Designing a nanobody against a Nocardia recombinase domain

The starting design is a nanobody (VHH) of 114 residues, modelled against a resolvase/invertase-type recombinase catalytic domain-containing protein from Nocardia. All structures and binding effects here come from computation, not from measurement.

Target: MTFLALGYLRTDVSRQQREWDEARIRSLARRLGYDLADTIACDADDPVQVQRLMETVHELDVEAVIVPTADHFDEHTVPAELIKVTDVITVAPEQTFARWSTGALPRHD

Starting design: DVQLQESGGGLVQAGGSLRLSCAASGSILSFHMVGWWRQAPGKEREFVARISNGEIIYLADSVKGRFTISIDSAENTLALQMNRLKPEDTAVYYCFALRGRAYWGQGTQVTVSS

The predicted pose of the binder on its target:
């Protein structure tokens, strides 16, 4: 079936480049063959944002979360708890943090 | 807040048809994605159909060719036309809508007898 994806960004990180960040999320989703259901934009408020994202991922069986860069997460790092429930794809640099990768998740150490 | 209400469920014999509707308290077209999931007793919830960005339709393989999803903008409802129903389609059907978070209806029972 067609894979569902969500975009994610923090408005305090994107700032004036928000439209560009949304556009490049959409472009990458299209190129990779995802159905991009929504791009969730959050203010500088905080860890509840990732928790709500994870809840939506679970509720809709989202296959990937696409972000402009890892800077949109705390400590500039893709959260291990998010990778456990979905793939995470950064646009720049283009990188996939796969949930189903062999052995160990890239971020779980 | 957003309220979703399903209707149109019921008992039908195999081979029959039903049309489910989902009424939204806000504009149905304002959501980035709307759709239907179902859950049979003792089973995990499963995807049925969705409309993404108001235009792009996806259907589960198990219902392709039998179910049709649509938006009636005049009635502000999401519809699921279910044809050639099978006993395996028996489930509670849930409407959902996504904008920043997922919103869910209460569910409507569909029972398909042999």
């Amino acid at each position: 079936m067609t894979f569902l994806a969500l975009g994610y960004l923090r408005t305090d990180v994107s700032r004036q480049q928000r439209e560009w960040d949304e556009a490049r999320i959409r472009s990458l989703a299209r190129r990779l063959g995802y159905d991009l259901a929504d791009t969730i934009a959050c203010d500088a408020d905080d860890p509840v944002q990732v928790q709500r994202l994870m809840e939506t991922v679970h509720e809709l069986d989202v296959e990937a979360v696409i972000v402009p860069t890892a800077d949109h997460f705390d400590e500039h790092t893709v959260p291990a708890e998010l990778i456990k429930v979905t793939d995470v794809i950064t646009v720049a640099p283009e990188q996939t943090f796969a949930r189903w990768s062999t052995g160990a998740l890239p971020r779980h150490d | 807040d957003v309220q979703l209400q399903e209707s149109g469920g019921g008992l039908v014999q195999a081979g029959g048809s039903l049309r489910l509707s989902c009424a939204a308290s806000g504009s149905i077209l304002s959501f980035h994605m709307v759709g239907w999931w179902r859950q049979a007793p003792g089973k995990e919830r499963e995807f049925v159909a969705r409309i993404s960005n108001g235009e792009i339709i996806y259907l589960a393989d198990s219902v392709k060719g039998r179910f049709t999803i649509s938006i009636d903008s005049a009635e502000n409802t999401l519809a699921l036309q279910m044809n050639r129903l099978k006993p395996e389609d028996t489930a509670v059907y849930y409407c959902f809508a996504l904008r920043g978070r997922a919103y869910w209806g209460q569910g409507t029972q569909v029972t398909v007898s042999s």

Numbering runs sequentially along each chain, without an antibody numbering scheme. In the nanobody's CDR2, Arg50 forms a salt bridge with target Asp35, Ser52 hydrogen-bonds to the same aspartate, and Tyr58 lies against target Thr2 and Asp35. His32 in CDR1 and the backbone of Gly100 in CDR3 hydrogen-bond to target Asp38. Met33 rests on target Leu4 and Ala37, while Trp37, Phe96, Leu98 and Trp104 gather around target Leu60, which sits in a helix. Each step mutates the reference, meaning the best design so far, and is compared with it.

In the H32L+R50Y variant, predicted recognition of the target is far poorer than in the reference. No reliable binding arrangement emerges. Leucine cannot make the hydrogen bond from His32 to target Asp38, and tyrosine lacks the charge that pairs Arg50 with target Asp35. Either loss could be responsible.

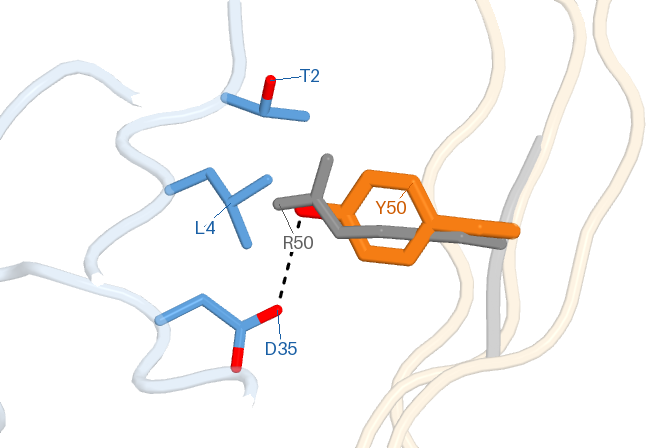
R50Y near target Thr2, Leu4 and Asp35, with the old side chain gray, the new one orange and the target's residues blue. In every panel, a dashed line is a polar contact in that particular model; some don't hold up in repeat predictions, and the text doesn't count them.

The predicted outcome of G100K for engagement of the target is a large loss. Gly100 bonds to target Asp38 through its backbone, and with lysine there the nanobody cannot be placed with confidence. A positive charge near an aspartate looks attractive, but this loop may need glycine's small size or its unusual backbone freedom.

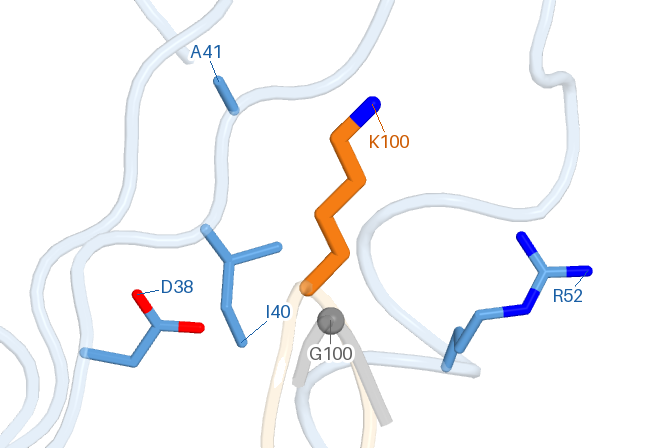
G100K with target Asp38, Ile40, Ala41 and Arg52.

For binding to the target, S52N is predicted to be very harmful. Serine hydrogen-bonds to target Asp35, whereas the asparagine variant has no dependable bound structure. Asparagine can also donate a hydrogen bond, so the contacts do not explain the result.

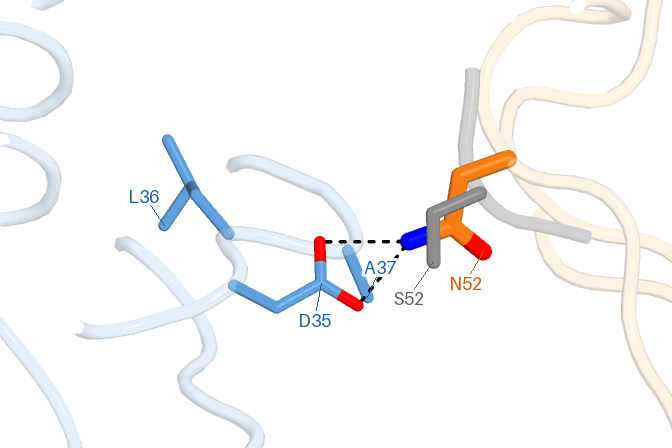
S52N with target Asp35, Leu36 and Ala37.

M33Q is likely a setback. In CDR1, methionine touches both Leu4 and Ala37 of the target, but glutamine reaches only Ala37. The two side chains are similar in length, which suggests that a polar amide is a poor match for this nonpolar patch.

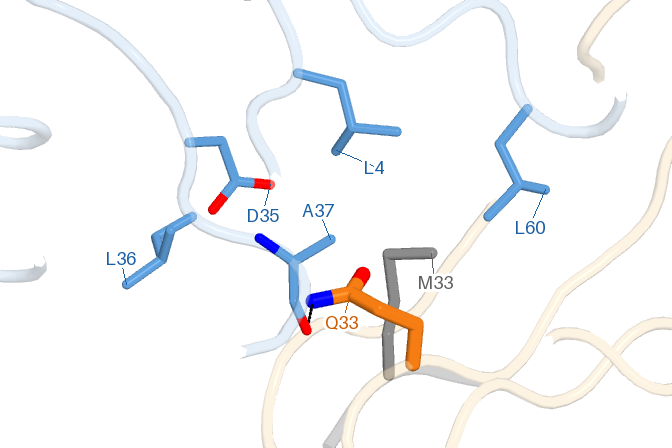
M33Q with target Leu4, Asp35, Leu36, Ala37 and Leu60.

The G54D+Y58N variant is predicted to be a stronger binder than the reference. Both mutations lie in CDR2. Position 54 has no lasting contact with the target before or after. Where Tyr58 leaned on target Thr2 and Asp35, Asn58 hydrogen-bonds to Thr2, including its backbone. Elsewhere, the nanobody's Phe47 meets target Met1, and its Asn53 bonds to the backbone of target Leu36. A small amide plausibly suits the exposed polar groups at the start of the target chain, though neither mutation is tested alone. Both are carried forward in the new reference.

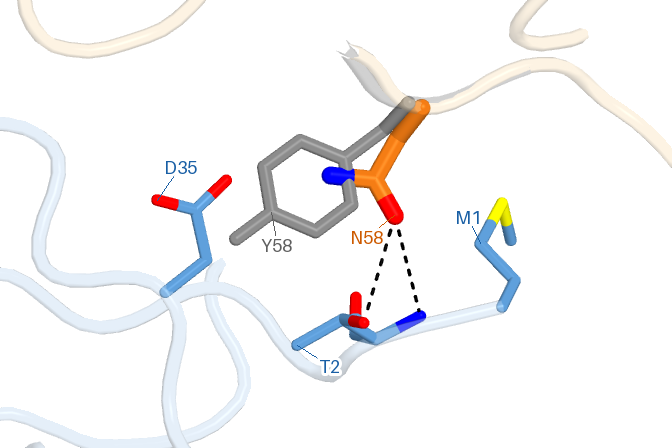
Y58N with target Met1, Thr2 and Asp35.

Binding-wise, the A102P variant is predicted to be impaired. Ala102 in CDR3 touches target Leu60. Proline extends that contact along the helix to Thr56 and Glu59, but the bond from the nanobody's Asn53 to target Leu36 disappears. The rigid ring may strain the loop, so wider contact need not mean a better fit.

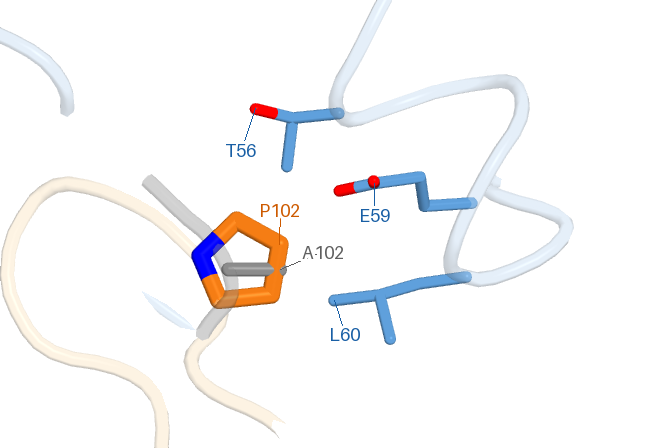
A102P with target Thr56, Glu59 and Leu60.

In the R50E+A102F variant, recognition of the target is expected to be far poorer than in the reference. No trustworthy complex is found. In the current reference, Arg50 pairs with target Asp35, bonds to the Thr2 backbone and touches Leu4. Glutamate would put a negative charge beside that aspartate, and phenylalanine may crowd target Leu60.

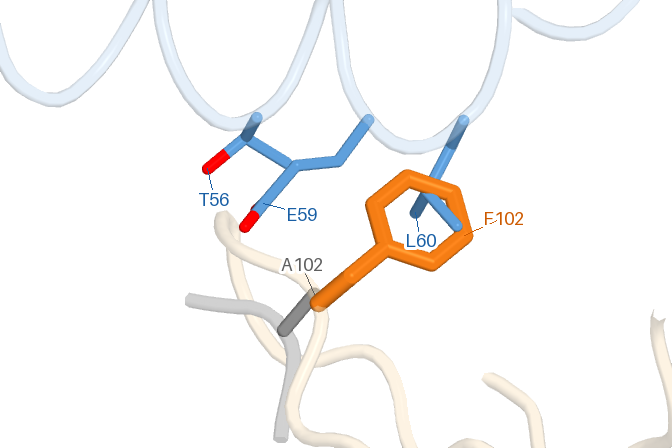
A102F laid onto the earlier design's pose, with target Thr56, Glu59 and Leu60.

R50T+A102R brings a large predicted loss in engagement of the target. The nanobody again has no convincing placement. Threonine is short and neutral, so it cannot replace the salt bridge to target Asp35. Arginine at 102 might seem suited to the acidic target Glu59, but it does not rescue the pair, and its own effect is unknown.

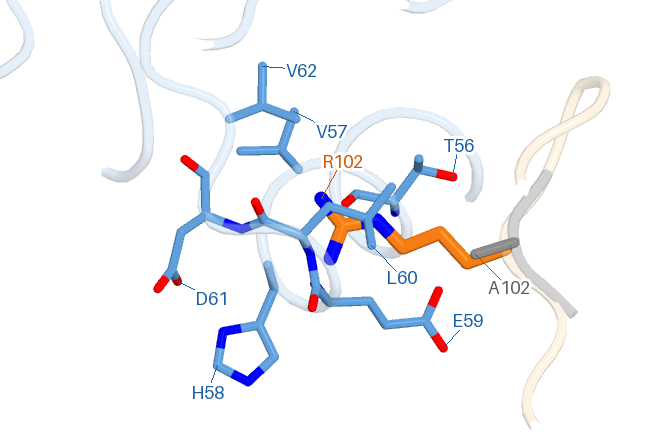
A102R laid onto the earlier design's pose, with the target's stretch from Thr56 to Val62.

For binding, H32D+N58K is predicted to be severely harmful. The model gives no credible interface. Aspartate replaces the histidine that bonds to target Asp38 and would probably be repelled by it. Lysine meanwhile removes the amide that bonds to target Thr2.

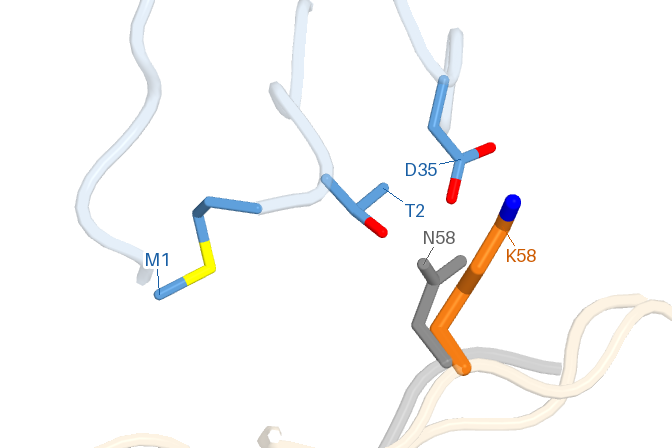
N58K with target Met1, Thr2 and Asp35.

R50I+R99S is likely a major setback. The bound arrangement becomes uncertain. Arg99 in CDR3 only grazes target Asp38, so the loss of the Arg50 salt bridge is the likelier cause, as isoleucine offers neither charge nor side-chain hydrogen bonds. Removing two positive charges near an acidic surface could also matter.

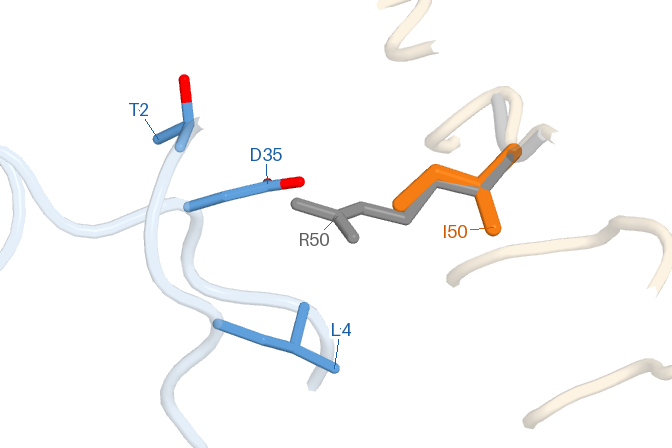
R50I laid onto the earlier design's pose, with target Thr2, Leu4 and Asp35.

The R50S variant is predicted to be a much weaker binder than the reference. This single mutation is enough to leave the nanobody without a reliable placement, which isolates the importance of Arg50. Serine is polar, but it presumably lacks the reach and charge to engage target Asp35, Thr2 and Leu4 together.

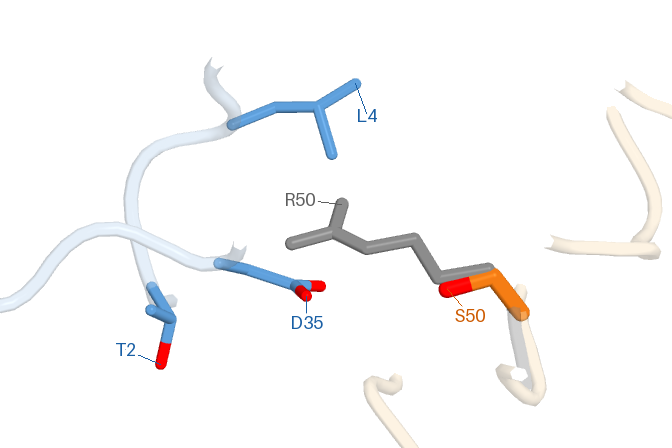
R50S laid onto the earlier design's pose, with target Thr2, Leu4 and Asp35.

Predicted binding is impaired in the L98M+A102M variant. In CDR3, Leu98 touches target Ala37, Asp38 and Leu60. Methionine keeps Asp38 but trades the other two for Ile40 and Thr56. Met102 touches target Glu59 as well as Leu60, while the nanobody's Trp104 loses its contact with Leu60. The longer side chains seem to loosen the cluster around that leucine, though their effects cannot be separated.

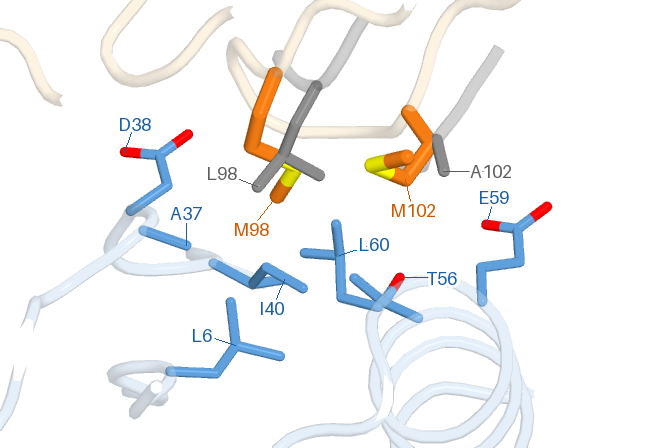
L98M+A102M with target residues including Ala37, Asp38, Ile40, Thr56, Glu59 and Leu60.

With S52N, now made alongside Asp54 and Asn58, predicted recognition of the target is improved over the reference. Asparagine hydrogen-bonds to target Asp35 just as serine does, and the nanobody's Asn53 loses its bond to the Leu36 backbone, so these contacts do not account for the gain. The same mutation fared very badly in the starting design. The altered CDR2 may accommodate it better, a reminder that a mutation's effect can depend on its neighbors. S52N is carried forward in the new reference.

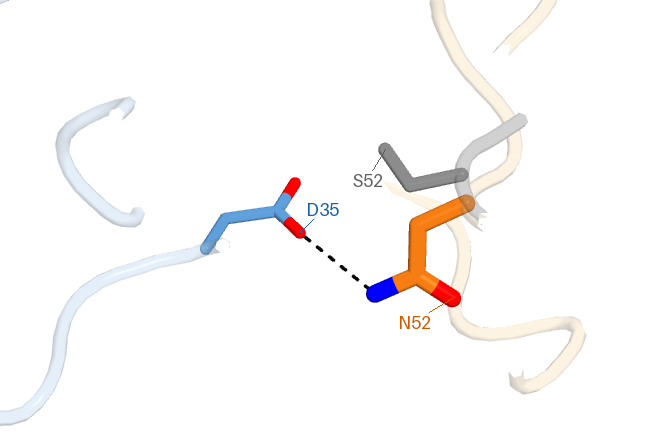
S52N with target Asp35.

The computed outcome of R50H+F96I for engagement of the target is a large loss. His50 hydrogen-bonds to target Asp35 but gives up the salt bridge and the contacts with Thr2 and Leu4. In CDR3, Ile96 only brushes target Leu60, where phenylalanine sat against it. The nanobody shifts, and its Met33, Trp37 and Phe47 lose target Leu4, Asp61 and Met1, respectively. Its Asp54 gains a salt bridge with target Arg26, but its Glu44 approaches the like-charged target Asp61. Weakening two anchors at once probably allows the slip.

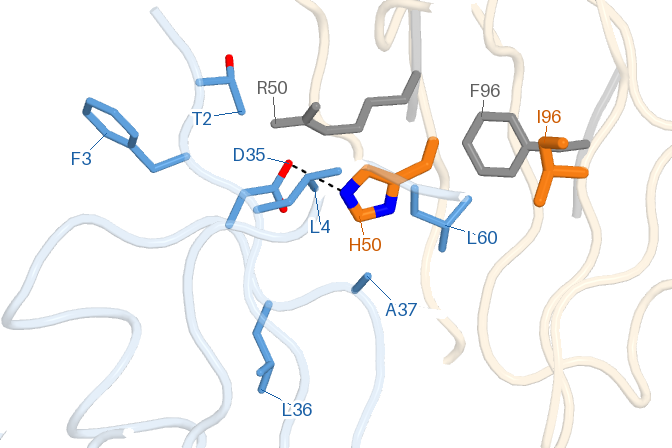
R50H+F96I with target residues including Thr2, Leu4, Asp35 and Leu60.

N58K on its own is predicted to be harmful for binding. In this reference, Asn58 bonds to target Asp35 as well as to Thr2 and its backbone. Lysine keeps a bond to Thr2 but loses those to the backbone and Asp35. The nanobody's Arg50 also lets go of the Thr2 backbone, and Phe47 leaves target Met1. A new contact between its Arg101 and target Arg52 does not compensate. The compact amide appears to organize this corner better than a long, flexible side chain.

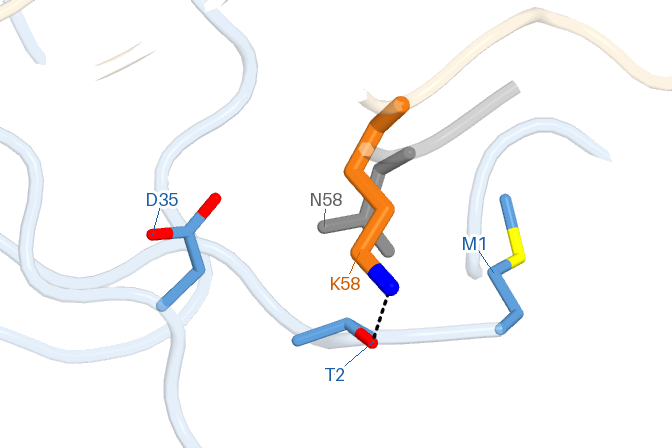
N58K with target Met1, Thr2 and Asp35.

N58P is likely a severe setback. No dependable complex remains. Proline has no side-chain groups that could bond to target Thr2 or Asp35, and its ring may also distort the backbone at the end of CDR2.

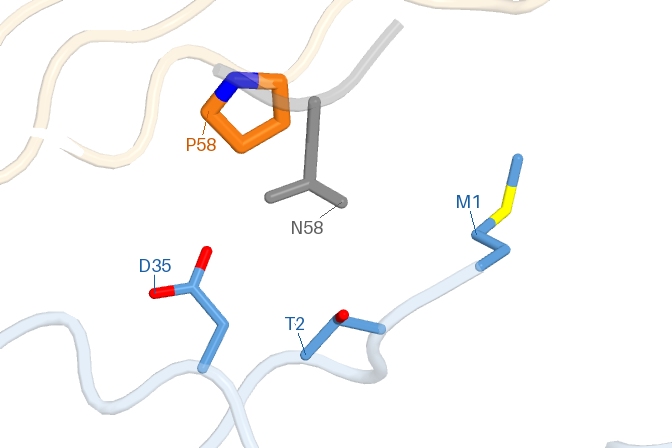
N58P with target Met1, Thr2 and Asp35.

The M33Y variant is expected to bind much more weakly than the reference. Tyrosine stays against target Ala37 and gains a hydrogen bond to Asp35, but it leaves Leu4. The nanobody also loses hydrogen bonds from Asn52 to target Asp35, from Asn58 to the Thr2 backbone and from Trp104 to Glu59. The bulky ring seems to disrupt an existing network, and like glutamine it gives up the nonpolar contact with Leu4.

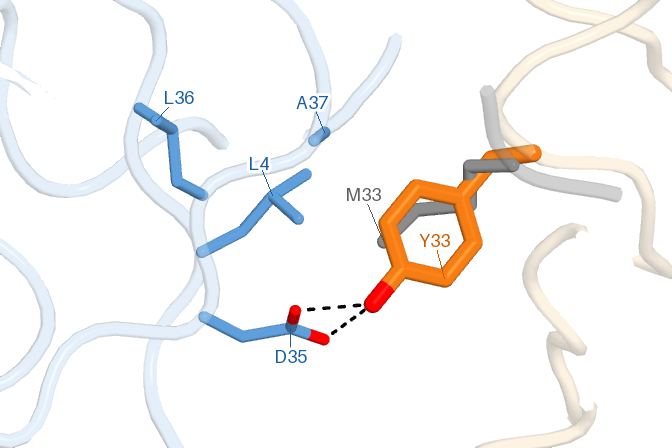
M33Y with target Leu4, Asp35, Leu36 and Ala37.

Binding-wise, the M33L+L98A variant is predicted to be greatly impaired. Its placement on the target is unresolved. Branched leucine may not reach target Leu4 as methionine does, and alanine at 98 probably leaves a gap over target Ala37, Asp38 and Leu60. Both mutations keep nonpolar chemistry, which suggests that size and shape matter too.

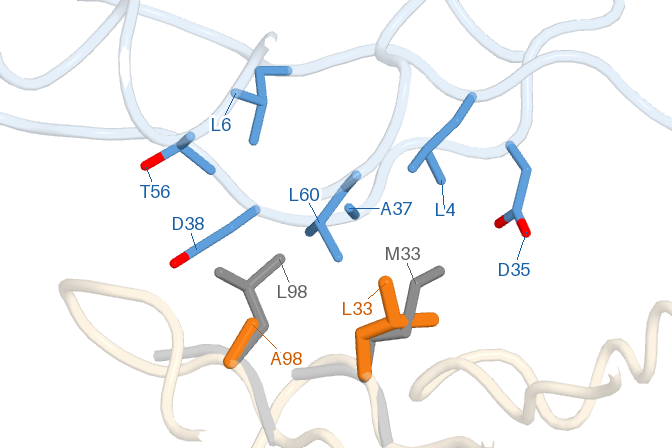
M33L+L98A laid onto the earlier design's pose, with target residues including Leu4, Ala37, Asp38 and Leu60.

The best design overall is S52N+G54D+Y58N, with all its mutations in CDR2. It is predicted to bind better than the starting design, and its modelled interface is moderately confident.

Final design: DVQLQESGGGLVQAGGSLRLSCAASGSILSFHMVGWWRQAPGKEREFVARINNDEIINLADSVKGRFTISIDSAENTLALQMNRLKPEDTAVYYCFALRGRAYWGQGTQVTVSS

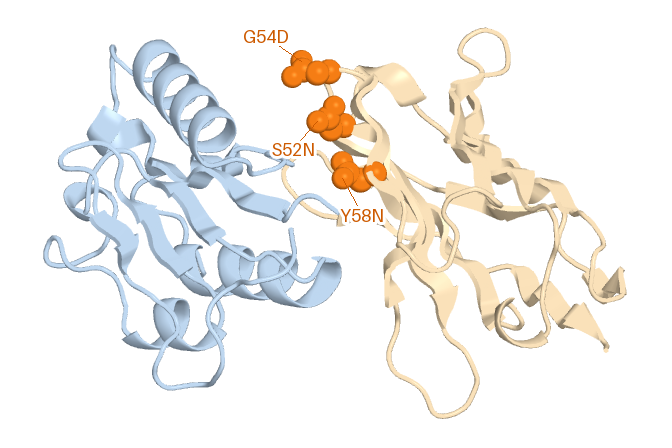
The whole final complex, with the target pale blue, the nanobody pale orange and the side chains that differ from the start as orange spheres.

The predictions favor a binder that surrounds target Asp35 with a positive charge and compact hydrogen-bond donors. Arg50 is central, since every variant lacking it fares far worse. Asparagine at 58 links target Thr2 and Asp35, with Phe47 against Met1 nearby. Asparagine at 52 is favored only in the design that already carries Asp54 and Asn58. At target Asp38, the models favor keeping Gly100 with its backbone bond, along with His32, although that histidine is never changed alone.

The nonpolar surface appears to want closely fitted partners: Met33 over target Leu4 and Ala37, and Trp37, Phe96, Leu98 and Trp104 around target Leu60. No variant that replaces the small Ala102 improves the prediction. The predictions argue against polar or bulky groups at 33, lysine at 100, lysine or proline at 58 and, more tentatively, acidic side chains facing the target's aspartates. They also disfavor adding a contact at the cost of the network already in place.